Client: The target is a RidA family protein from Streptomyces sp. NBC_00322, possibly just one domain of it, and the binder is an antibody Fv.

Target sequence: MAISRTTSGPGLPTGFPFSLAAQANGICYISGMPALDADGKFIEGTFREEADRAWGAIFSIAEAAGYALDDMVFVQIVLADIGHYAEVNQWWRAQFPDVDRAPARFTFQAGALPFGAKIEIQAVVAHAQ

Starting design: VH: EVQLQQSGPVLVKPGASVKISCKASGYLFRMYPMHWVRQSNGKSLEWIGRIEPSRGKTSYKHNFKDKASLTVDKSSSTAYMELHSLTSEDSAVYYCARHYLEYWGQGTTLTVSS VL: QAVVTQESALTTSPGETVTLTCRSSTGAVTRKNSANWVQEKPDHLFTGLIAGTDYRFPGVPARFSGSLIGDKAALTITGAQTEDEAIYFCALDYDHRFVFGGGTKLTVL

Folding the sequences together gives this model.
Amino acid sequence: MAISRTTSGPGLPTGFPFSLAAQANGICYISGMPALDADGKFIEGTFREEADRAWGAIFSIAEAAGYALDDMVFVQIVLADIGHYAEVNQWWRAQFPDVDRAPARFTFQAGALPFGAKIEIQAVVAHAQ
Amino acid sequence: EVQLQQSGPVLVKPGASVKISCKASGYLFRMYPMHWVRQSNGKSLEWIGRIEPSRGKTSYKHNFKDKASLTVDKSSSTAYMELHSLTSEDSAVYYCARHYLEYWGQGTTLTVSS
Amino acid sequence: QAVVTQESALTTSPGETVTLTCRSSTGAVTRKNSANWVQEKPDHLFTGLIAGTDYRFPGVPARFSGSLIGDKAALTITGAQTEDEAIYFCALDYDHRFVFGGGTKLTVL
């Protein structure tokens, strides 16, 4: 089974020592993203602003790999401060109002995140069999 | 702040086609499907279809499959609905609404009159 | 193909609790054909209230809640206000394809 990798694309960050996404067997693993803009520069903001930007980066990579929001199956949310857990849950419900259609999720606090980010998001996407 | 701004009212003759626009702002346009809905005579709402802006993938209610064509222009964050072969029965107010029906455009009144 | 049915009209008073219902002709309303609730006020002002059965959108007053009651979806307004006088539509979500009910006109006297 061939492995397909996304390393570049319109509006996607470049210059990282890893693929933005790699897919095999109908499952696509997207690299963790803090609040990066289209040039790959970290944009510091409020917790909500960073969550939205990180999520936008994840979606842009998923889109480049041929996936959409409803294809999310697993999402890791890494927080700089677990005190944001309630706020991230409110943010999450706005993305996935219907629990029966939401991806599985893993959430924890890191000791530090790259760039001093408040949040980093990793996702796995798949098409239905 | 999320806003959906639709094009203005349209008066056309039977047999014409029209294209209604829905310009989005305040969110990442290509992430969220856009739905189109009509309201006839201020009565019930009828779902027409949806479009995924990222891929251009569309889905239509069966009776609109040959009546409506949904497109997007990602660079202008604008969704479009073209309505074909209009009859007086197509006179209604047409709305765009975001993925979970949380945000709606102001509506576009279409009048088909001879 | 599904027909979604709502009460055509309901009357309540300020401070009272009122429940609007939403039924599908093809079976029970569940989280698989989940209800979404939309409010229409004068001048075609449409606002989403609830998605996914029970998720209340930000900015929607806490007096609005969504639930499943038996085989129907329900929108409950706990302590109705005069500004809640509106038409309320239920939309059932069949795999991202919506079927709307006829709407319930709520009068608050």

Where does the antibody sit?

Consultant: On helical stretches around target F59, E63, D70 and R93, and on adjoining loops, including P97 to R101. Numbering runs sequentially along each chain, and antibody residues carry VH or VL. All the structures and binding outcomes here come from computation, not measurement.

Client: What does VL G52→N do?

Consultant: This CDR-L2 glycine only grazes target P97 and D98. The mutant is predicted to bind far worse. Asparagine packs on both and hydrogen-bonds to the P97 backbone, but VL S34 loses its bond to D98 and VH Y32 leaves target L69. A side chain here may displace its neighbors.

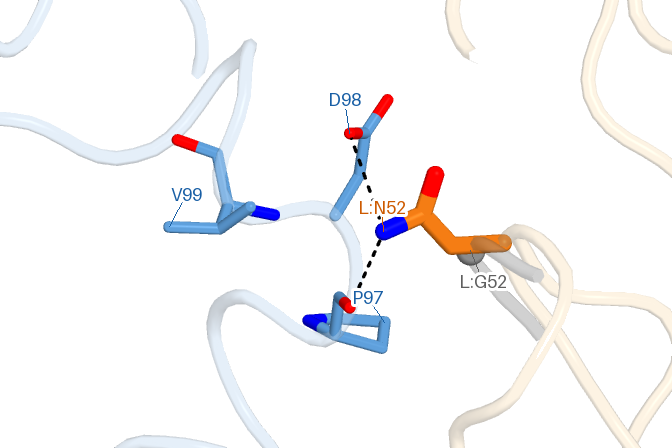
VL G52→N beside target P97, D98 and V99, with the old residue gray, the new one orange and the target blue. In every panel, a dashed line is a polar contact in that particular model; some don't hold up in repeat predictions, and the text doesn't count them.

Client: And VL Y55→L, in the same loop?

Consultant: The tyrosine rests against target R93, A94 and P97. The substitution is expected to reduce affinity sharply. Leucine keeps R93 and P97 but misses A94, so a broad, flat ring probably covers this surface better.

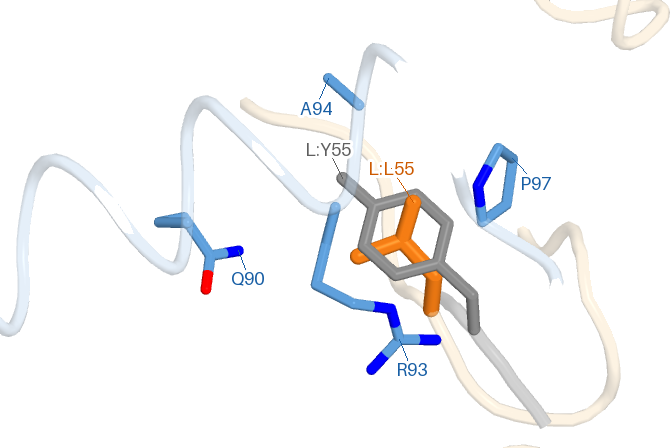
VL Y55→L with target Q90, R93, A94 and P97.

Client: What about VL G52→M?

Consultant: Methionine replaces the glycine skimming P97 and D98, and the mutant is predicted to bind much worse. Its placement on the target is too uncertain to read contacts from, though crowding is plausible.

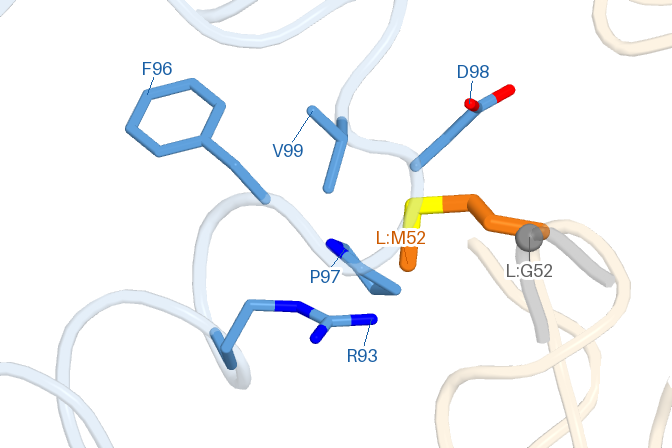
VL G52→M, overlaid on the earlier design's pose, with target R93, F96, P97, D98 and V99.

Client: And VL G52→L?

Consultant: At that same light contact with P97 and D98, leucine is expected to reduce affinity greatly. Again no reliable pose emerges. Since polar and hydrophobic replacements both fare badly, I suspect a lack of room.

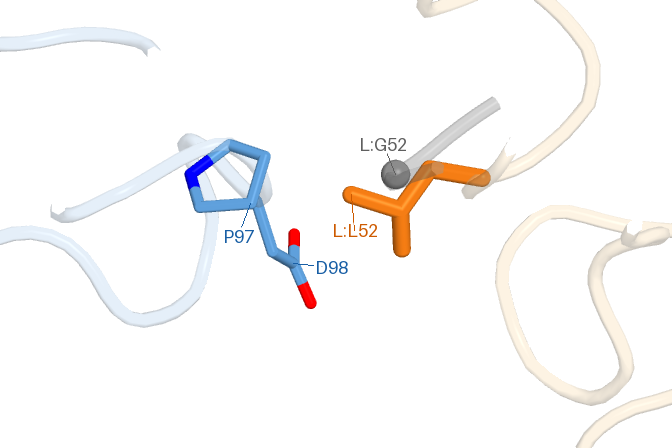
VL G52→L near target P97 and D98.

Client: How does VH L28→F fare?

Consultant: This CDR-H1 leucine hardly reaches target G56 and F59. The mutant is predicted to bind better and becomes the working design. Phenylalanine packs against both, probably because its ring can lie over the helix where G56 has no side chain and meet the aromatic F59.

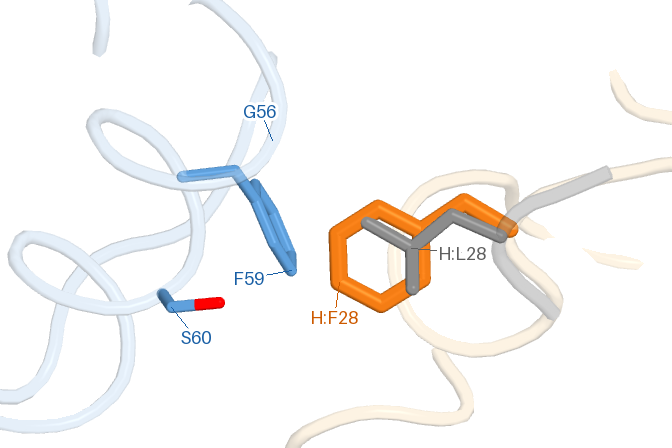
VH L28→F with target G56, F59 and S60.

Client: What happens with VL H96→Y?

Consultant: The CDR-L3 histidine leans on target D70. Predicted binding is about the same, so histidine stays. Tyrosine touches both D70 and R101, and VH H99 gains a hydrogen bond to D70, but the extra contacts bring no evident benefit.

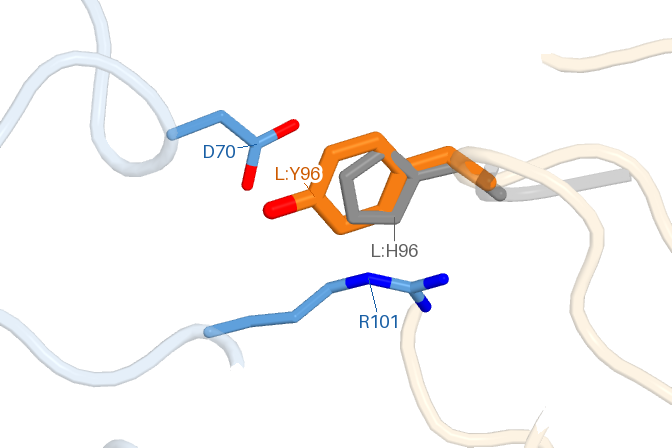
VL H96→Y with target D70 and R101.

Client: And VL G52→W?

Consultant: The largest side chain replaces the glycine beside P97 and D98, and this mutant is predicted to bind far worse. Tryptophan packs on P97, D98 and V99 and hydrogen-bonds to D98. Although bonds also form elsewhere, VH R50 and VH R55 lose salt bridges to target D70 and D71, and VH Y100 loses its bond to the Q95 backbone. The bulk seems to shift the whole antibody.

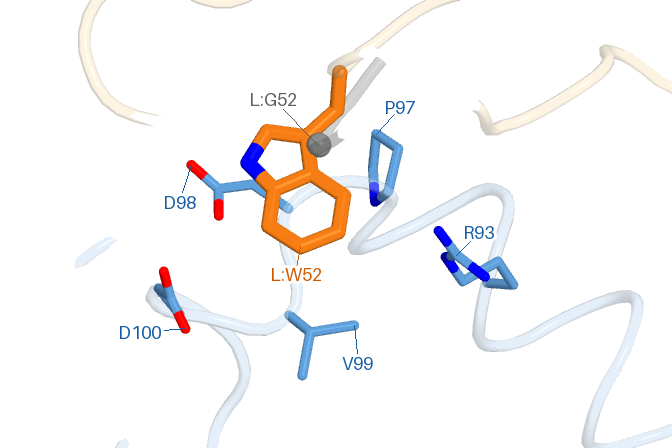
VL G52→W with target R93, P97, D98, V99 and D100.

Client: What does VH S54→W do?

Consultant: This CDR-H2 serine sits against target F59 and E63. A large reduction in affinity is expected. Tryptophan keeps both contacts and adds A68, but those same salt bridges to D70 and D71 disappear. The ring may push the loop off the acidic pair.

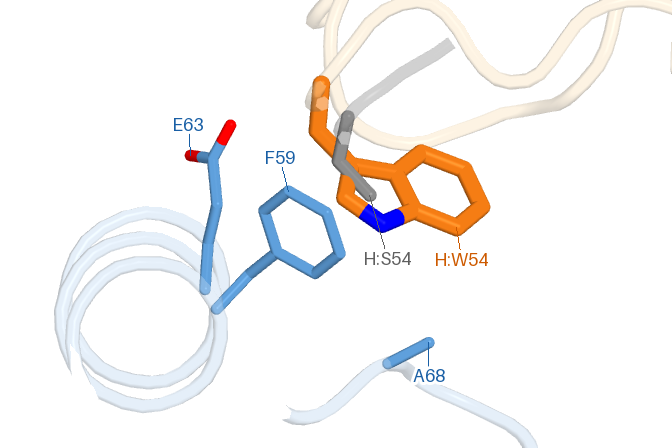
VH S54→W with target F59, E63 and A68.

Client: What about VH H99→R?

Consultant: In CDR-H3, this histidine only brushes target L69 and D70. The substitution is expected to enhance affinity and joins VH F28 in the working design. Arginine packs on L69, forms a salt bridge with D70 and hydrogen-bonds to the Q95 backbone. VH M31 also reaches L69, while VH Y32 and VH Y100 give up their bonds to Q95. Length and positive charge together probably suit this partly hydrophobic, partly acidic spot.

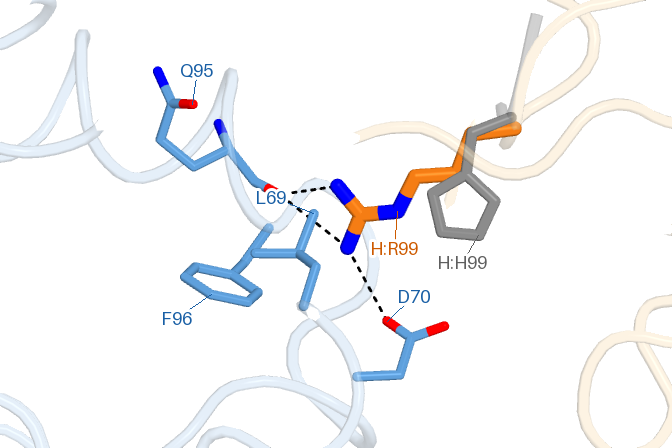
VH H99→R with target L69, D70, Q95 and F96.

Client: And VL R31→H?

Consultant: The CDR-L1 arginine lies against target D100. The mutant is predicted to bind about equally well and is not carried forward. Histidine keeps that contact, and VL K32 loses a backbone hydrogen bond to target R101 at no apparent cost.

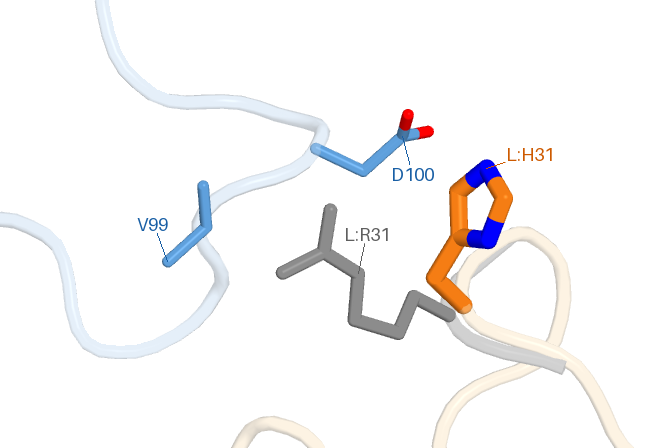
VL R31→H beside target V99 and D100.

Client: How does VH R99→L compare?

Consultant: It replaces the arginine engaging L69, D70 and Q95. The mutant is predicted to bind worse, so arginine stays. Leucine scarcely touches L69 and can make neither polar interaction. VH Y100 regains its bond to Q95, but VH K74 loses a salt bridge to target E63. This supports the idea that the position needs reach and charge.

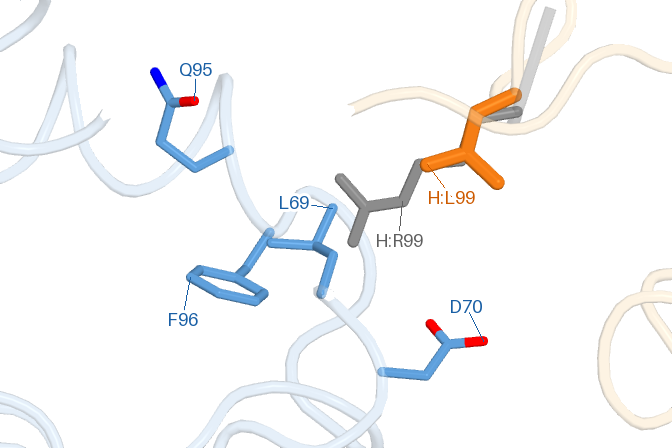
VH R99→L with target L69, D70, Q95 and F96.

Client: What does VH Y32→P do?

Consultant: In the working design, this CDR-H1 tyrosine has only a faint contact with target Q95. Affinity is expected to be essentially unchanged, and tyrosine is kept. Proline just grazes L69, suggesting that the ring contributes little here.

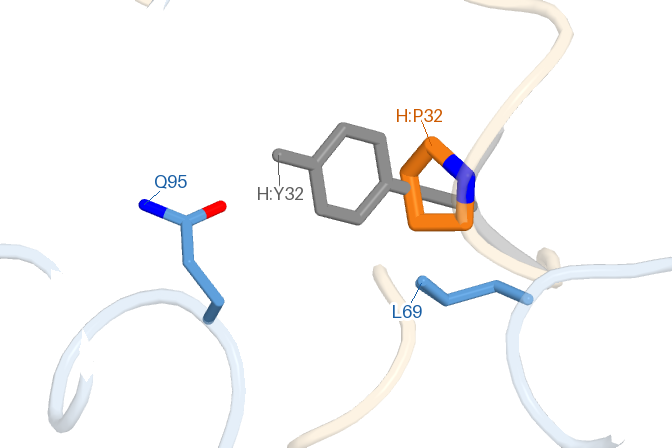
VH Y32→P with target L69 and Q95.

Client: And VH F28→Y?

Consultant: The phenylalanine covers target G56 and F59. The mutant is predicted to bind much as before, so phenylalanine remains. Tyrosine preserves the packing and adds a hydrogen bond to S60. The ring is probably what matters, with the new bond merely replacing one to water.

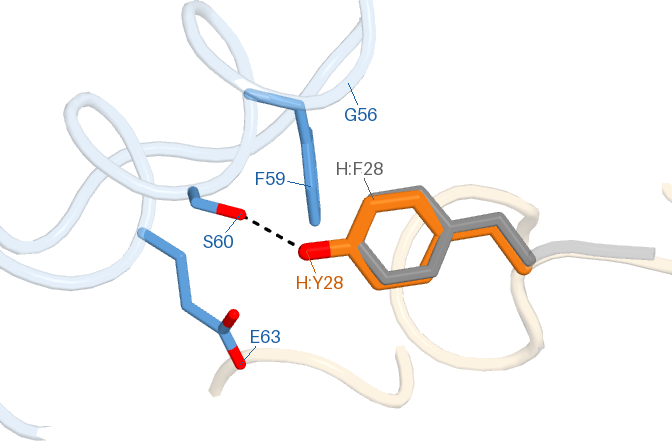
VH F28→Y with target G56, F59, S60 and E63.

Client: What about VL R31→L?

Consultant: This removes the positive charge resting on target D100. No real change in affinity is expected, and arginine is retained. Leucine hardly meets D98 or D100, while VH R55 gains a hydrogen bond to target H127. Taken with the histidine mutant, this suggests a tolerant position.

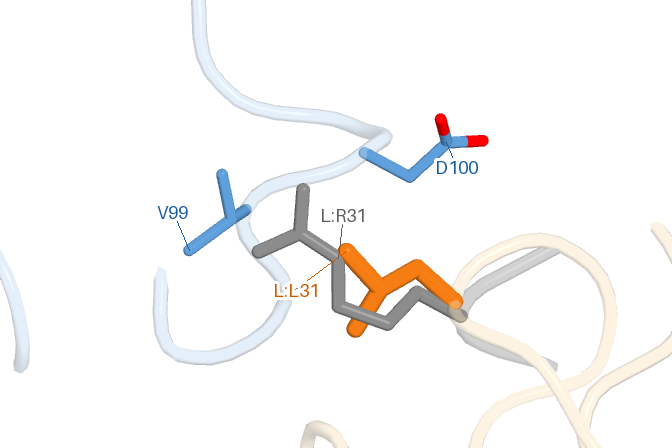
VL R31→L beside target V99 and D100.

Client: And VL G52→T?

Consultant: A small, branched residue takes the glycine's place by P97 and D98. The mutant is predicted to bind worse, though the drop is milder than for the other replacements here. Threonine packs on both and bonds to the P97 backbone, and VL H96 gains bonds to D70 and R101. However, VL S34 lets go of D98, and VL K32 of D100 and R101. Even modest bulk appears to disturb CDR-L1, so glycine stays.

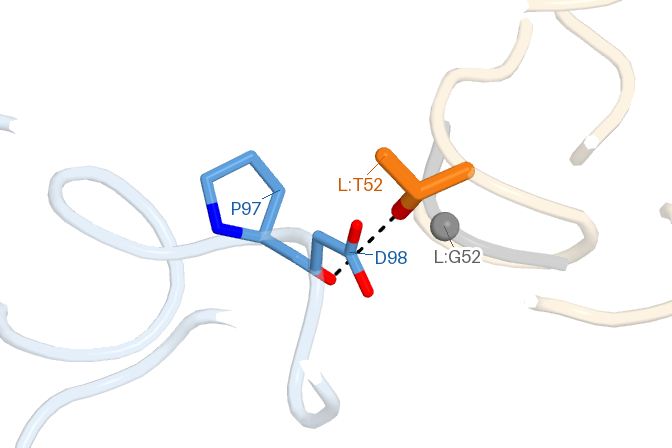
VL G52→T near target P97 and D98.

Client: What does VH R30→S do?

Consultant: This CDR-H1 arginine packs on target E63 and forms a salt bridge with it. The mutant is predicted to bind better and becomes the working design. Serine still touches E63, now with a hydrogen bond. VH F28 trades G56 for S60 and E63, while VH M31 gains A62 and loses packing on W55 and L69. The shorter side chain may let the loop settle more favorably along the helix.

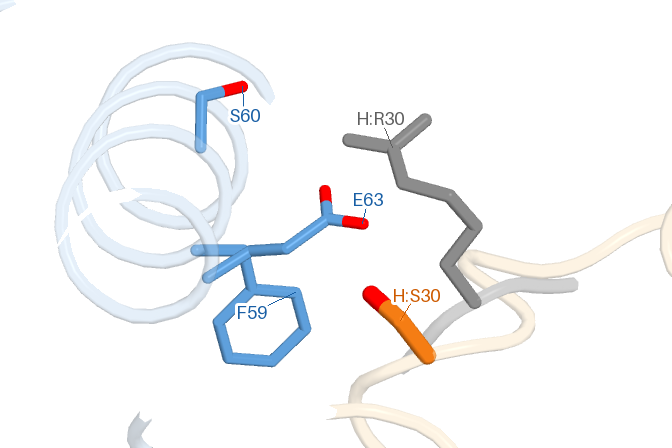
VH R30→S with target F59, S60 and E63.

Client: Which design is best overall?

Consultant: The one carrying VH L28→F + VH R30→S + VH H99→R, with VL unchanged. It is predicted to bind far better than the starting design, and its interface is modelled with confidence.

Final design: VH: EVQLQQSGPVLVKPGASVKISCKASGYFFSMYPMHWVRQSNGKSLEWIGRIEPSRGKTSYKHNFKDKASLTVDKSSSTAYMELHSLTSEDSAVYYCARRYLEYWGQGTTLTVSS VL: QAVVTQESALTTSPGETVTLTCRSSTGAVTRKNSANWVQEKPDHLFTGLIAGTDYRFPGVPARFSGSLIGDKAALTITGAQTEDEAIYFCALDYDHRFVFGGGTKLTVL

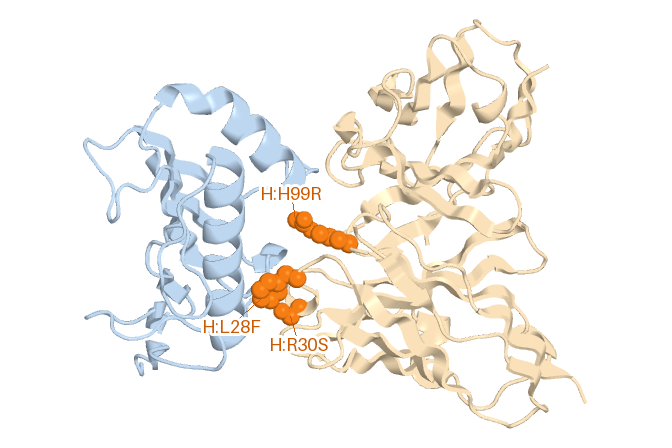
The final complex, with the target pale blue, the antibody pale orange and the side chains that differ from the start as orange spheres.

Client: So what does this target want from a binder?

Consultant: Along the helix bearing F59 and E63, the predictions favor an aromatic ring at VH 28 and a short hydrogen-bonding residue at VH 30. At VH 99 they favor arginine, spanning target L69, D70 and the Q95 backbone. Against target R93 and P97, they favor tyrosine at VL 55, with glycine at VL 52. The final model also pairs VL D54 with target R93, VL D93 with R101 and VL S34 with D98, though none of these antibody residues is varied.

VL 31, VL 96 and VH 32 tolerate the replacements tried. The predictions argue against adding a side chain at VL 52, tryptophan at VH 54, and leucine at VL 55 or VH 99. Above all, they discourage bulk that gains local contacts while breaking polar ones elsewhere.